Client: The target is a helix-turn-helix (HTH) DNA binding domain protein, and the site is a largely helical surface on it.

Its sequence is: MTELTYYADIADTLDHIGLIVREYRRGRRLSLRAAADECGVSATSLIRIESGEQSPTVGAVISLLRWMDGGAS

The starting binder is this nanobody: QVQLQESGGGLVAAGGSLRLSCAASGNTALIVRTGWYRQAPGKERELVASIRLAGVTDYADSVKGRFTISRDNAKNTVYLAMASLKPEDTAVYYCAARTLFLALRGYPDEEESFYWGQGTQVTVSS

Folding the sequences together gives this model.
Amino acid sequence: MTELTYYADIADTLDHIGLIVREYRRGRRLSLRAAADECGVSATSLIRIESGEQSPTVGAVISLLRWMDGGAS
Amino acid sequence: QVQLQESGGGLVAAGGSLRLSCAASGNTALIVRTGWYRQAPGKERELVASIRLAGVTDYADSVKGRFTISRDNAKNTVYLAMASLKPEDTAVYYCAARTLFLALRGYPDEEESFYWGQGTQVTVSS
């Protein structure tokens, strides 16, 4: 069985991180400001990440994923 | 954690059509791949169709041109439209969803990398 689908699935997430964050934030019914306070990414960066204007730094990706994982529980 | 609920299975005459639905609940924002697998009696479970987060679809050769997978993000639902059904399409159809964290785990056995629905029976009479 070929296992390369995992890398493509992970890359899809990174490529669409702004949409994922927006959908998670909206599902939580959070404003951009409230989400920024929760995840530790500045509100300015979060706005740009969600819009696709800015690719997040690795640090921002880590913060966002931890936030969405913790929020899932 | 993601829960999957299939519906739309049943008995249909050869040449007929069915549409399967898979409604996802839970932490659905992290789903990166959803697919349909099927298992006929005495056979191994096989991929029928899948759709990636990016929208890329993949189909088993045996169903190309007859089945269409699609996704409605607003409803967190994935569909399998099945047309020109044949008796060999008879199987239990399972919805499967992979999340980002399951993909990161990188299980050697691909079946371990999915959350699974309970399955829905499709029976195609000749």
């Amino acid at each position: 069985m070929t296992e390369l689908t995992y890398y493509a699935d992970i890359a899809d997430t990174l490529d669409h991180i702004g949409l994922i964050v927006r959908e998670y934030r909206r599902g939580r019914r959070l404003s951009l400001r409230a989400a920024a306070d929760e995840c530790g990414v500045s509100a300015t960066s979060l706005i740009r990440i969600e819009s696709g204007e800015q690719s997040p730094t690795v640090g921002a990706v880590i913060s966002l994923l931890r936030w969405m994982d913790g929020g899932a529980s | 954690q993601v829960q999957l609920q299939e519906s739309g299975g049943g008995l249909v005459a050869a040449g007929g059509s069915l549409r399967l639905s898979c409604a996802a609940s839970g932490n659905t924002a992290l789903i990166v791949r959803t697919g349909w697998y099927r298992q006929a009696p005495g056979k191994e479970r096989e991929l029928v169709a899948s759709i990636r987060l990016a929208g890329v679809t993949d189909y088993a050769d045996s169903v190309k041109g007859r089945f269409t997978i699609s996704r409605d993000n607003a409803k967190n639902t994935v569909y399998l439209a099945m047309a020109s059904l044949k008796p060999e399409d008879t199987a239990v159809y399972y919805c499967a969803a992979r999340t980002l964290f399951l993909a990161l785990r990188g299980y050697p056995d691909e079946e371990e990398s999915f959350y699974w629905g309970q399955g829905t029976q499709v029976t195609v009479s000749s």

How do the two meet?

Consultant: All structures and outcomes here are computed, from comparisons of predicted interfaces, and none is measured. Residues are numbered sequentially along each chain, without an antibody scheme.

The binder uses all three CDR loops. Its Arg33 and Arg98 form salt bridges with target Asp9, and its Arg52 forms one with target Asp12. Binder leucines 53, 100 and 104 together cover target Ile10, Thr13 and Ile20, while CDR3 gathers around target Tyr6.

Client: The first round puts Leu104Met into the binder's CDR3. What happens?

Consultant: Predicted binding is stronger, so the mutation is kept. Methionine rests on target Ile10 just as leucine does, but binder Leu30 now reaches target Asp69, and binder Ala103 meets target Tyr6. A flexible, unbranched side chain may let the loops settle more closely.

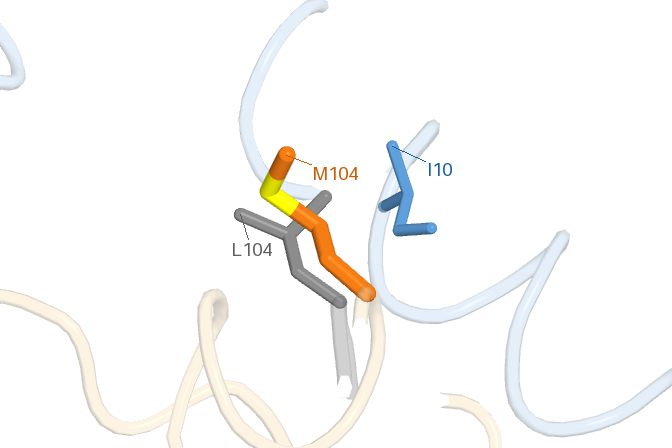
Leu104Met is shown by target Ile10, with the old side chain gray, the new one orange and the target blue. Throughout, dashed lines are the polar contacts of just the one model drawn; only those that persist from model to model count as bonds in the text.

Client: Building on that, what about Ala54Ser/Leu100Ile/Tyr107Asp?

Consultant: It comes out ahead in the prediction, and all three mutations carry forward. In CDR2, Ser54 gives up a backbone hydrogen bond to target Asp12. In CDR3, Ile100 stays on target Ile10 and Thr13 but leaves Leu65, which binder Phe101 picks up. Asp107 retains the backbone hydrogen bond to target Tyr6, so that bond needs no aromatic ring at 107.

Binder Ala29 and Leu53 also gain target Glu23 and His16 respectively, while the previous round's new contacts disappear. No single mutation can take the credit.

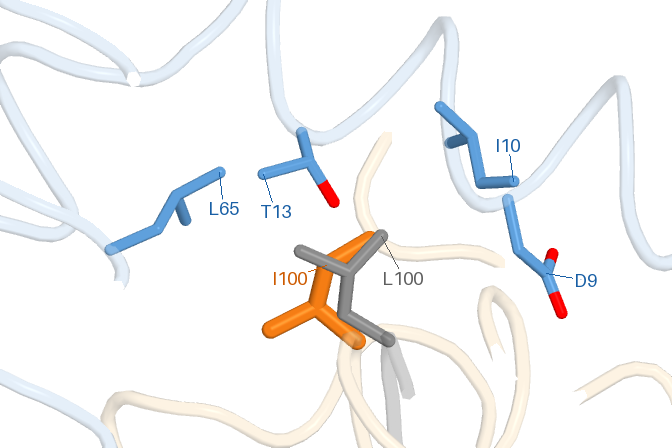
Leu100Ile appears with target Asp9, Ile10, Thr13 and Leu65.

Client: How does Arg33Lys/Gly106Glu/Asp109Trp fare?

Consultant: It scores far below the best design so far and is dropped. The prediction cannot place it reliably, so only the old contacts offer clues. Arg33 in CDR1 lies against target Thr5 and pairs with Asp9, whereas Gly106 and Asp109 in CDR3 only graze target Tyr6. Lysine keeps the charge but lacks arginine's flat hydrogen-bonding group. That could matter, though either of the other mutations could be responsible.

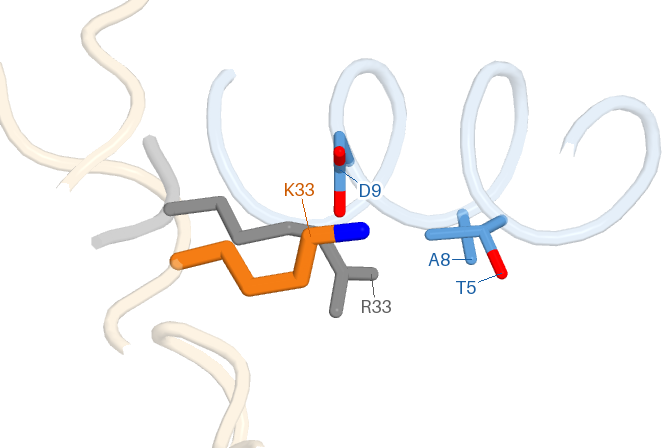
Arg33Lys is drawn beside target Thr5, Ala8 and Asp9.

Client: And Val32Tyr on its own?

Consultant: That is a much poorer predicted binder. Val32 in CDR1 sits against target Asp9, and the tyrosine variant has no dependable pose. A large ring may crowd the spot where the binder's arginines converge on that aspartate.

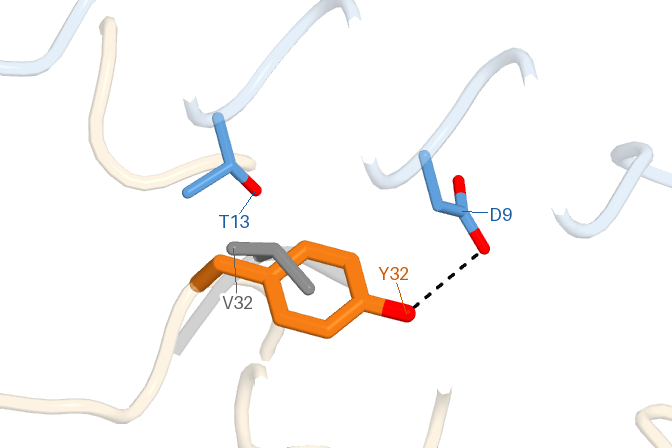
Val32Tyr is shown with target Asp9 and Thr13.

Client: What does Ala103Ser do?

Consultant: Predicted binding is far weaker. Ala103 in CDR3 only brushes target Tyr6, Asp9 and Ile10, and with serine the binder's placement becomes uncertain. Such light contacts do not explain so large a loss. Perhaps a hydroxyl is poorly accommodated there or changes the loop's shape.

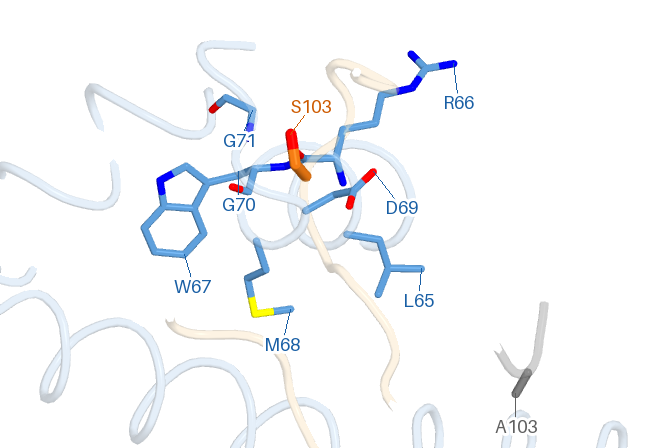
The Ala103Ser variant is laid onto the earlier design's pose, with target residues Leu65 through Gly71 drawn.

Client: What comes of Ala29Glu/Arg98Gln/Asp109Asn?

Consultant: It comes out far behind in the prediction, with no trustworthy arrangement of the complex. Beforehand, Ala29 in CDR1 lies against target Glu23 and Tyr24, so a glutamate there could meet a like charge. Arg98 in CDR3 hydrogen-bonds to target Thr5, leans on Tyr6 and makes a salt bridge to Asp9 that neutral glutamine cannot form. Asp109 hardly meets the target. The first two mutations are plausible causes, but this round cannot separate them.

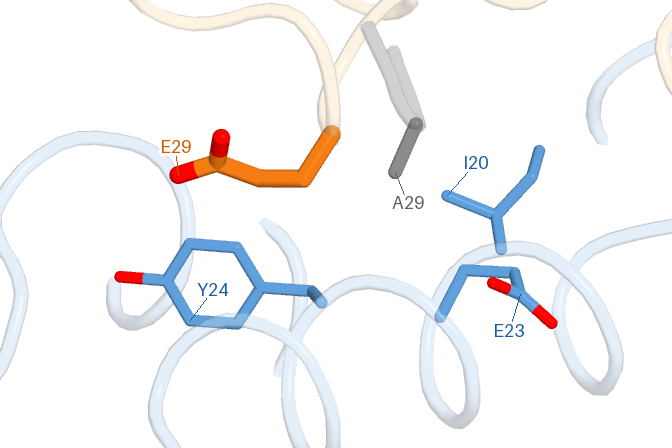
Ala29Glu appears alongside target Ile20, Glu23 and Tyr24.

Client: How about Ser54Ala/Leu102Gln/Ser113Ala?

Consultant: This variant scores below the best design so far. Ala54 recovers the backbone hydrogen bond to target Asp12. In CDR3, Gln102 skims target Tyr6 where leucine has no lasting contact, and Ala113 stays against that ring. Binder Arg33 and Leu47 gain target Leu4, and binder Met104 gains target Leu65. However, both Arg33 and Arg98 lose hold of target Thr5, which may outweigh those gains.

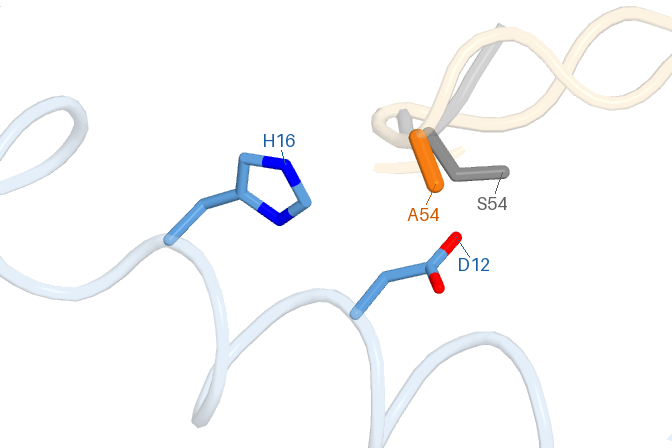
Ser54Ala is drawn with target Asp12 and His16.

Client: What is the result of Thr28Val/Thr34Asn/Glu112Arg?

Consultant: It is a better predicted binder and becomes the best design so far. Positions 28 and 34 in CDR1 and 112 in CDR3 make no consistent contact with the target, before or after. The gain appears at binder Met104, which now reaches target Leu65. The effect seems indirect, perhaps through loop shape, or because replacing a negative charge with a positive one suits this acidic site. The contacts do not tell us which mutation matters.

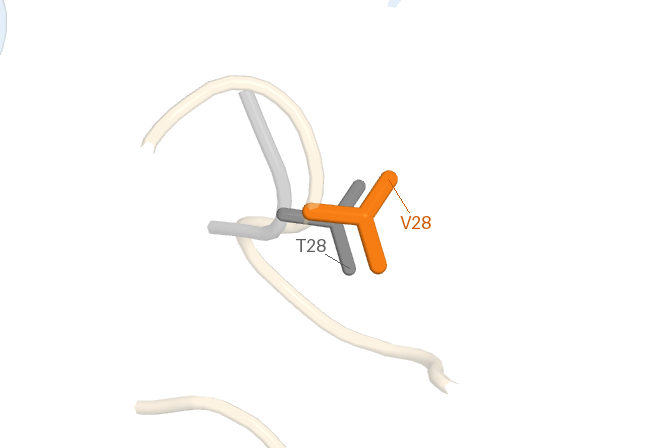
Thr28Val is shown with no target residue near enough to draw.

Client: With those in place, what does Leu102Phe give?

Consultant: Much weaker predicted binding. Leu102 in CDR3 now makes only glancing contact with target Tyr6, yet phenylalanine leaves the binder without a reliable pose. The contacts say little about why, though a rigid ring might disturb the loop between binder Phe101 and Met104.

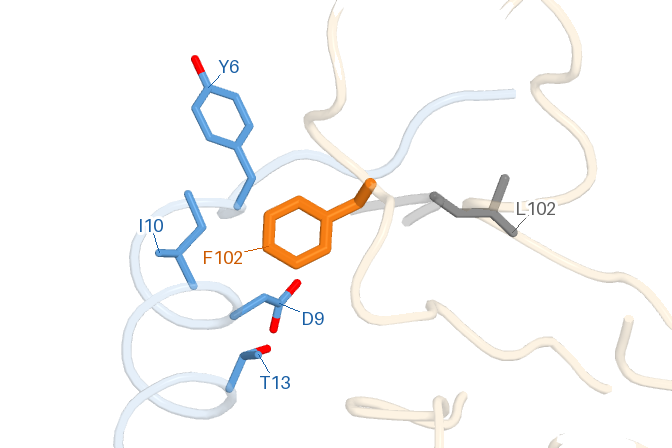
Leu102Phe appears with target Tyr6, Asp9, Ile10 and Thr13.

Client: And Ala29Val?

Consultant: It comes out behind in the prediction. Alanine touches target Glu23 and Tyr24, while valine keeps only Tyr24. Binder Leu53 and Ile100 both lose target Ile20, with Ile100 meeting target Ile10 instead, and binder Phe101 loses target Met68. The branched side chain may nudge the binder off this hydrophobic patch.

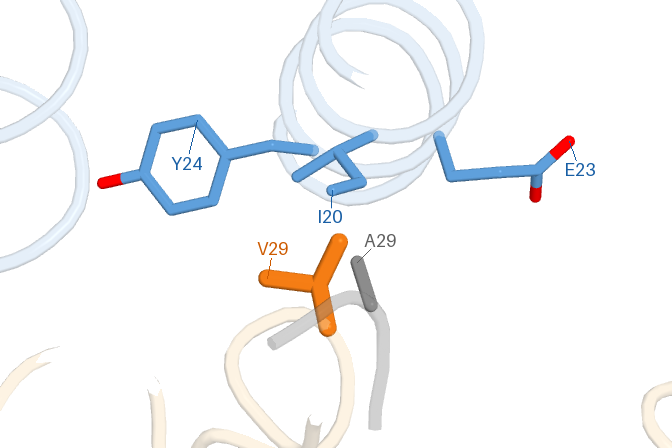
Ala29Val is shown beside target Ile20, Glu23 and Tyr24.

Client: Where does Arg33Asn land?

Consultant: Far below the best design so far. Asparagine still touches target Asp9 and hydrogen-bonds to it, but the salt bridge and the contact with target Thr5 are gone. Binder Arg98 also loses its bond to Thr5, Ile100 trades target Ile20 for Ile10, and Met104 leaves target Leu65. As a lone mutation, this suggests that arginine's reach and charge help position the wider interface.

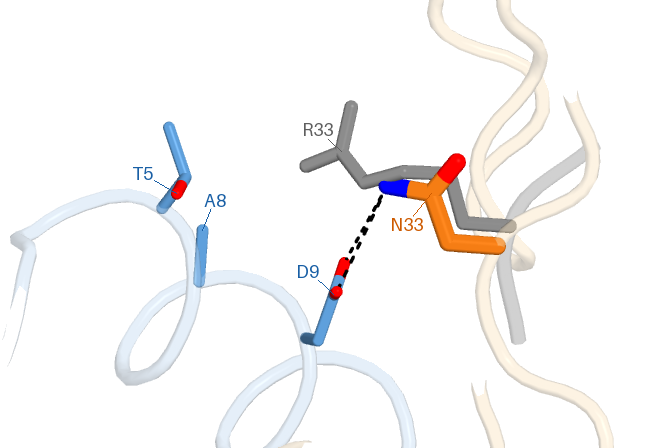
Arg33Asn is drawn with target Thr5, Ala8 and Asp9.

Client: What happens with Gly106Thr?

Consultant: Predicted binding is weaker. Threonine presses against target Tyr6, which glycine scarcely reaches, but again binder Ile100 switches from target Ile20 to Ile10 and binder Met104 loses target Leu65. Glycine may allow a CDR3 conformation that a side chain hinders.

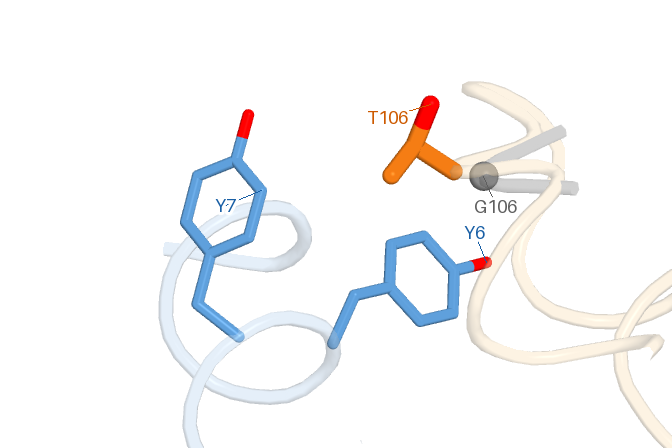
Gly106Thr appears next to target Tyr6 and Tyr7.

Client: How does Glu110Trp compare?

Consultant: It scores about level with the best design so far and is not adopted. Glu110 in CDR3 lightly touches target Glu3, Thr5 and Tyr6. Tryptophan lies on target Thr2, while binder Ser113 loses its hydrogen bond to target Tyr6. The gain and the loss may cancel out.

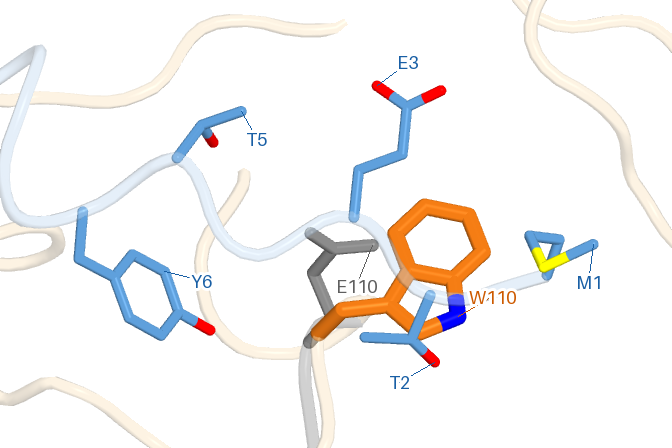
Glu110Trp is shown with target Met1, Thr2, Glu3, Thr5 and Tyr6.

Client: What about Gly106Trp?

Consultant: It is a poorer predicted binder. In place of glycine's faint contact, the indole spreads over target Tyr6, Tyr7 and Ile10, and binder Ser54 gains a backbone hydrogen bond to target Asp12. Yet binder Ile100 and Met104 lose target Ile20 and Leu65, as they do with threonine. Added contact at 106 seems to cost the loop its fit elsewhere.

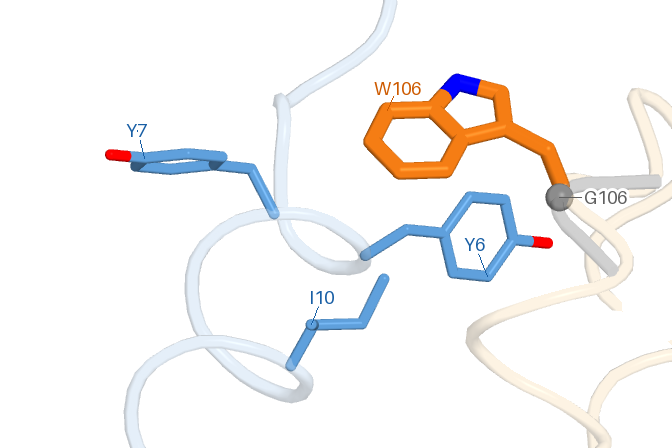
Gly106Trp is drawn beside target Tyr6, Tyr7 and Ile10.

Client: What does Leu53Ile/Ile100Lys/Ser113Thr do?

Consultant: It comes out far behind in the prediction, and the binder sits differently. Leu53 in CDR2 spans target Asp12, His16 and Ile20, whereas isoleucine keeps only Ile20. Position 100 leaves target Thr13 and Ile20, its lysine instead touching target Asp69 and hydrogen-bonding to that backbone. Thr113 loses serine's hold on target Tyr6. A charge on a largely nonpolar patch could drive the move, though the lysine is not tested alone.

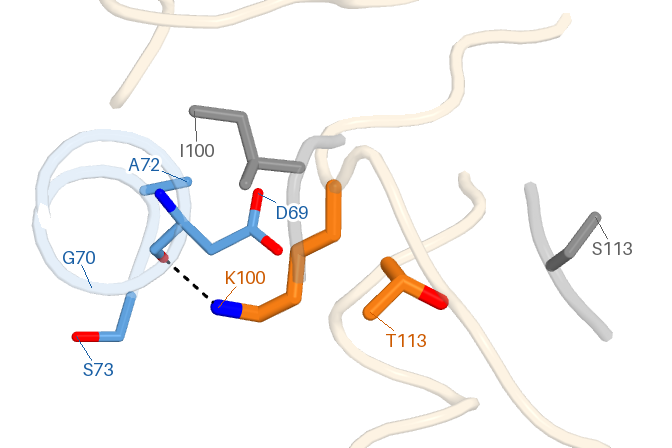
Ile100Lys and Ser113Thr are shown with target Asp69, Gly70, Ala72 and Ser73, the old binder laid onto the new pose.

Client: And Leu30Ile/Arg98Lys/Leu102His?

Consultant: Predicted binding is far weaker, and the variant cannot be placed with confidence. Before the change, Leu30 in CDR1 rests on target Met68, Arg98 engages target Thr5, Tyr6 and Asp9, and Leu102 grazes target Tyr6. Lysine may be unable to reproduce arginine's network, but position 102 is also sensitive on its own, so the cause remains open.

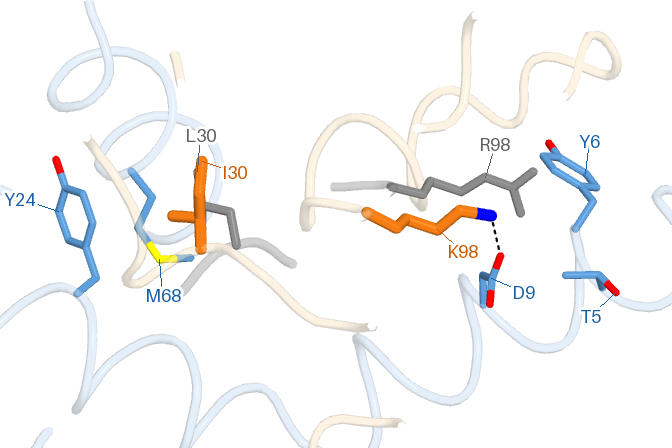
Arg98Lys and Leu30Ile appear with target Thr5, Tyr6, Asp9, Tyr24 and Met68.

Client: Which design is best overall?

Consultant: The one from the eighth round, carrying Thr28Val/Thr34Asn/Ala54Ser/Leu100Ile/Leu104Met/Tyr107Asp/Glu112Arg. It scores far above the starting nanobody, and its interface is predicted with confidence.

Its sequence is: QVQLQESGGGLVAAGGSLRLSCAASGNVALIVRNGWYRQAPGKERELVASIRLSGVTDYADSVKGRFTISRDNAKNTVYLAMASLKPEDTAVYYCAARTIFLAMRGDPDEERSFYWGQGTQVTVSS

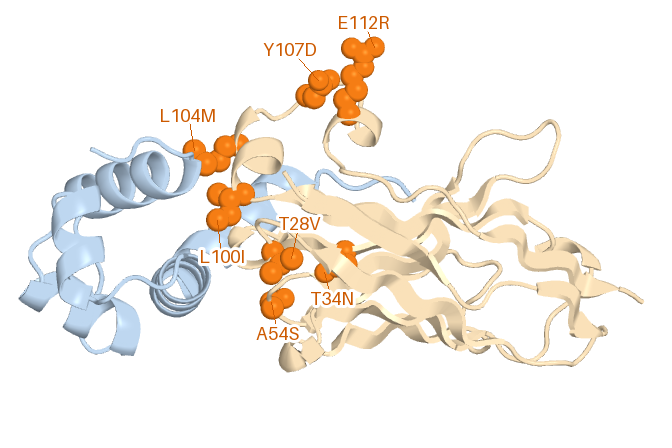
The whole final complex has the target in pale blue, the binder in pale orange and the side chains that differ from the start as orange spheres.

Client: So what does this target want from a binder?

Consultant: The predictions favor arginines facing its acidic helix: binder Arg33 and Arg98 on target Asp9 and Thr5, and binder Arg52 on target Asp12. Beside them, target Tyr6 is held by hydrogen bonds from binder Ser113 and, through the backbone, Asp107.

They also favor hydrophobic side chains across the neighboring surface, with binder Leu53 and Ile100 on target Ile20, Met104 on target Ile10 and Leu65, and Leu30 and Phe101 on target Met68. The case for Arg52 and Phe101 rests on modelled contacts alone, since neither is mutated.

In the binder, the predictions argue against shortening Arg33 to a neutral residue, adding bulk at Ala29, Val32, Leu102 or Gly106, and giving Ala103 a hydroxyl. Lysine at 33, 98 or 100 also looks unfavorable, though it appears only in combinations. Above all, they favor preserving the salt bridges and the hydrophobic fit together, because a new local contact can come with weaker predicted binding when those slip.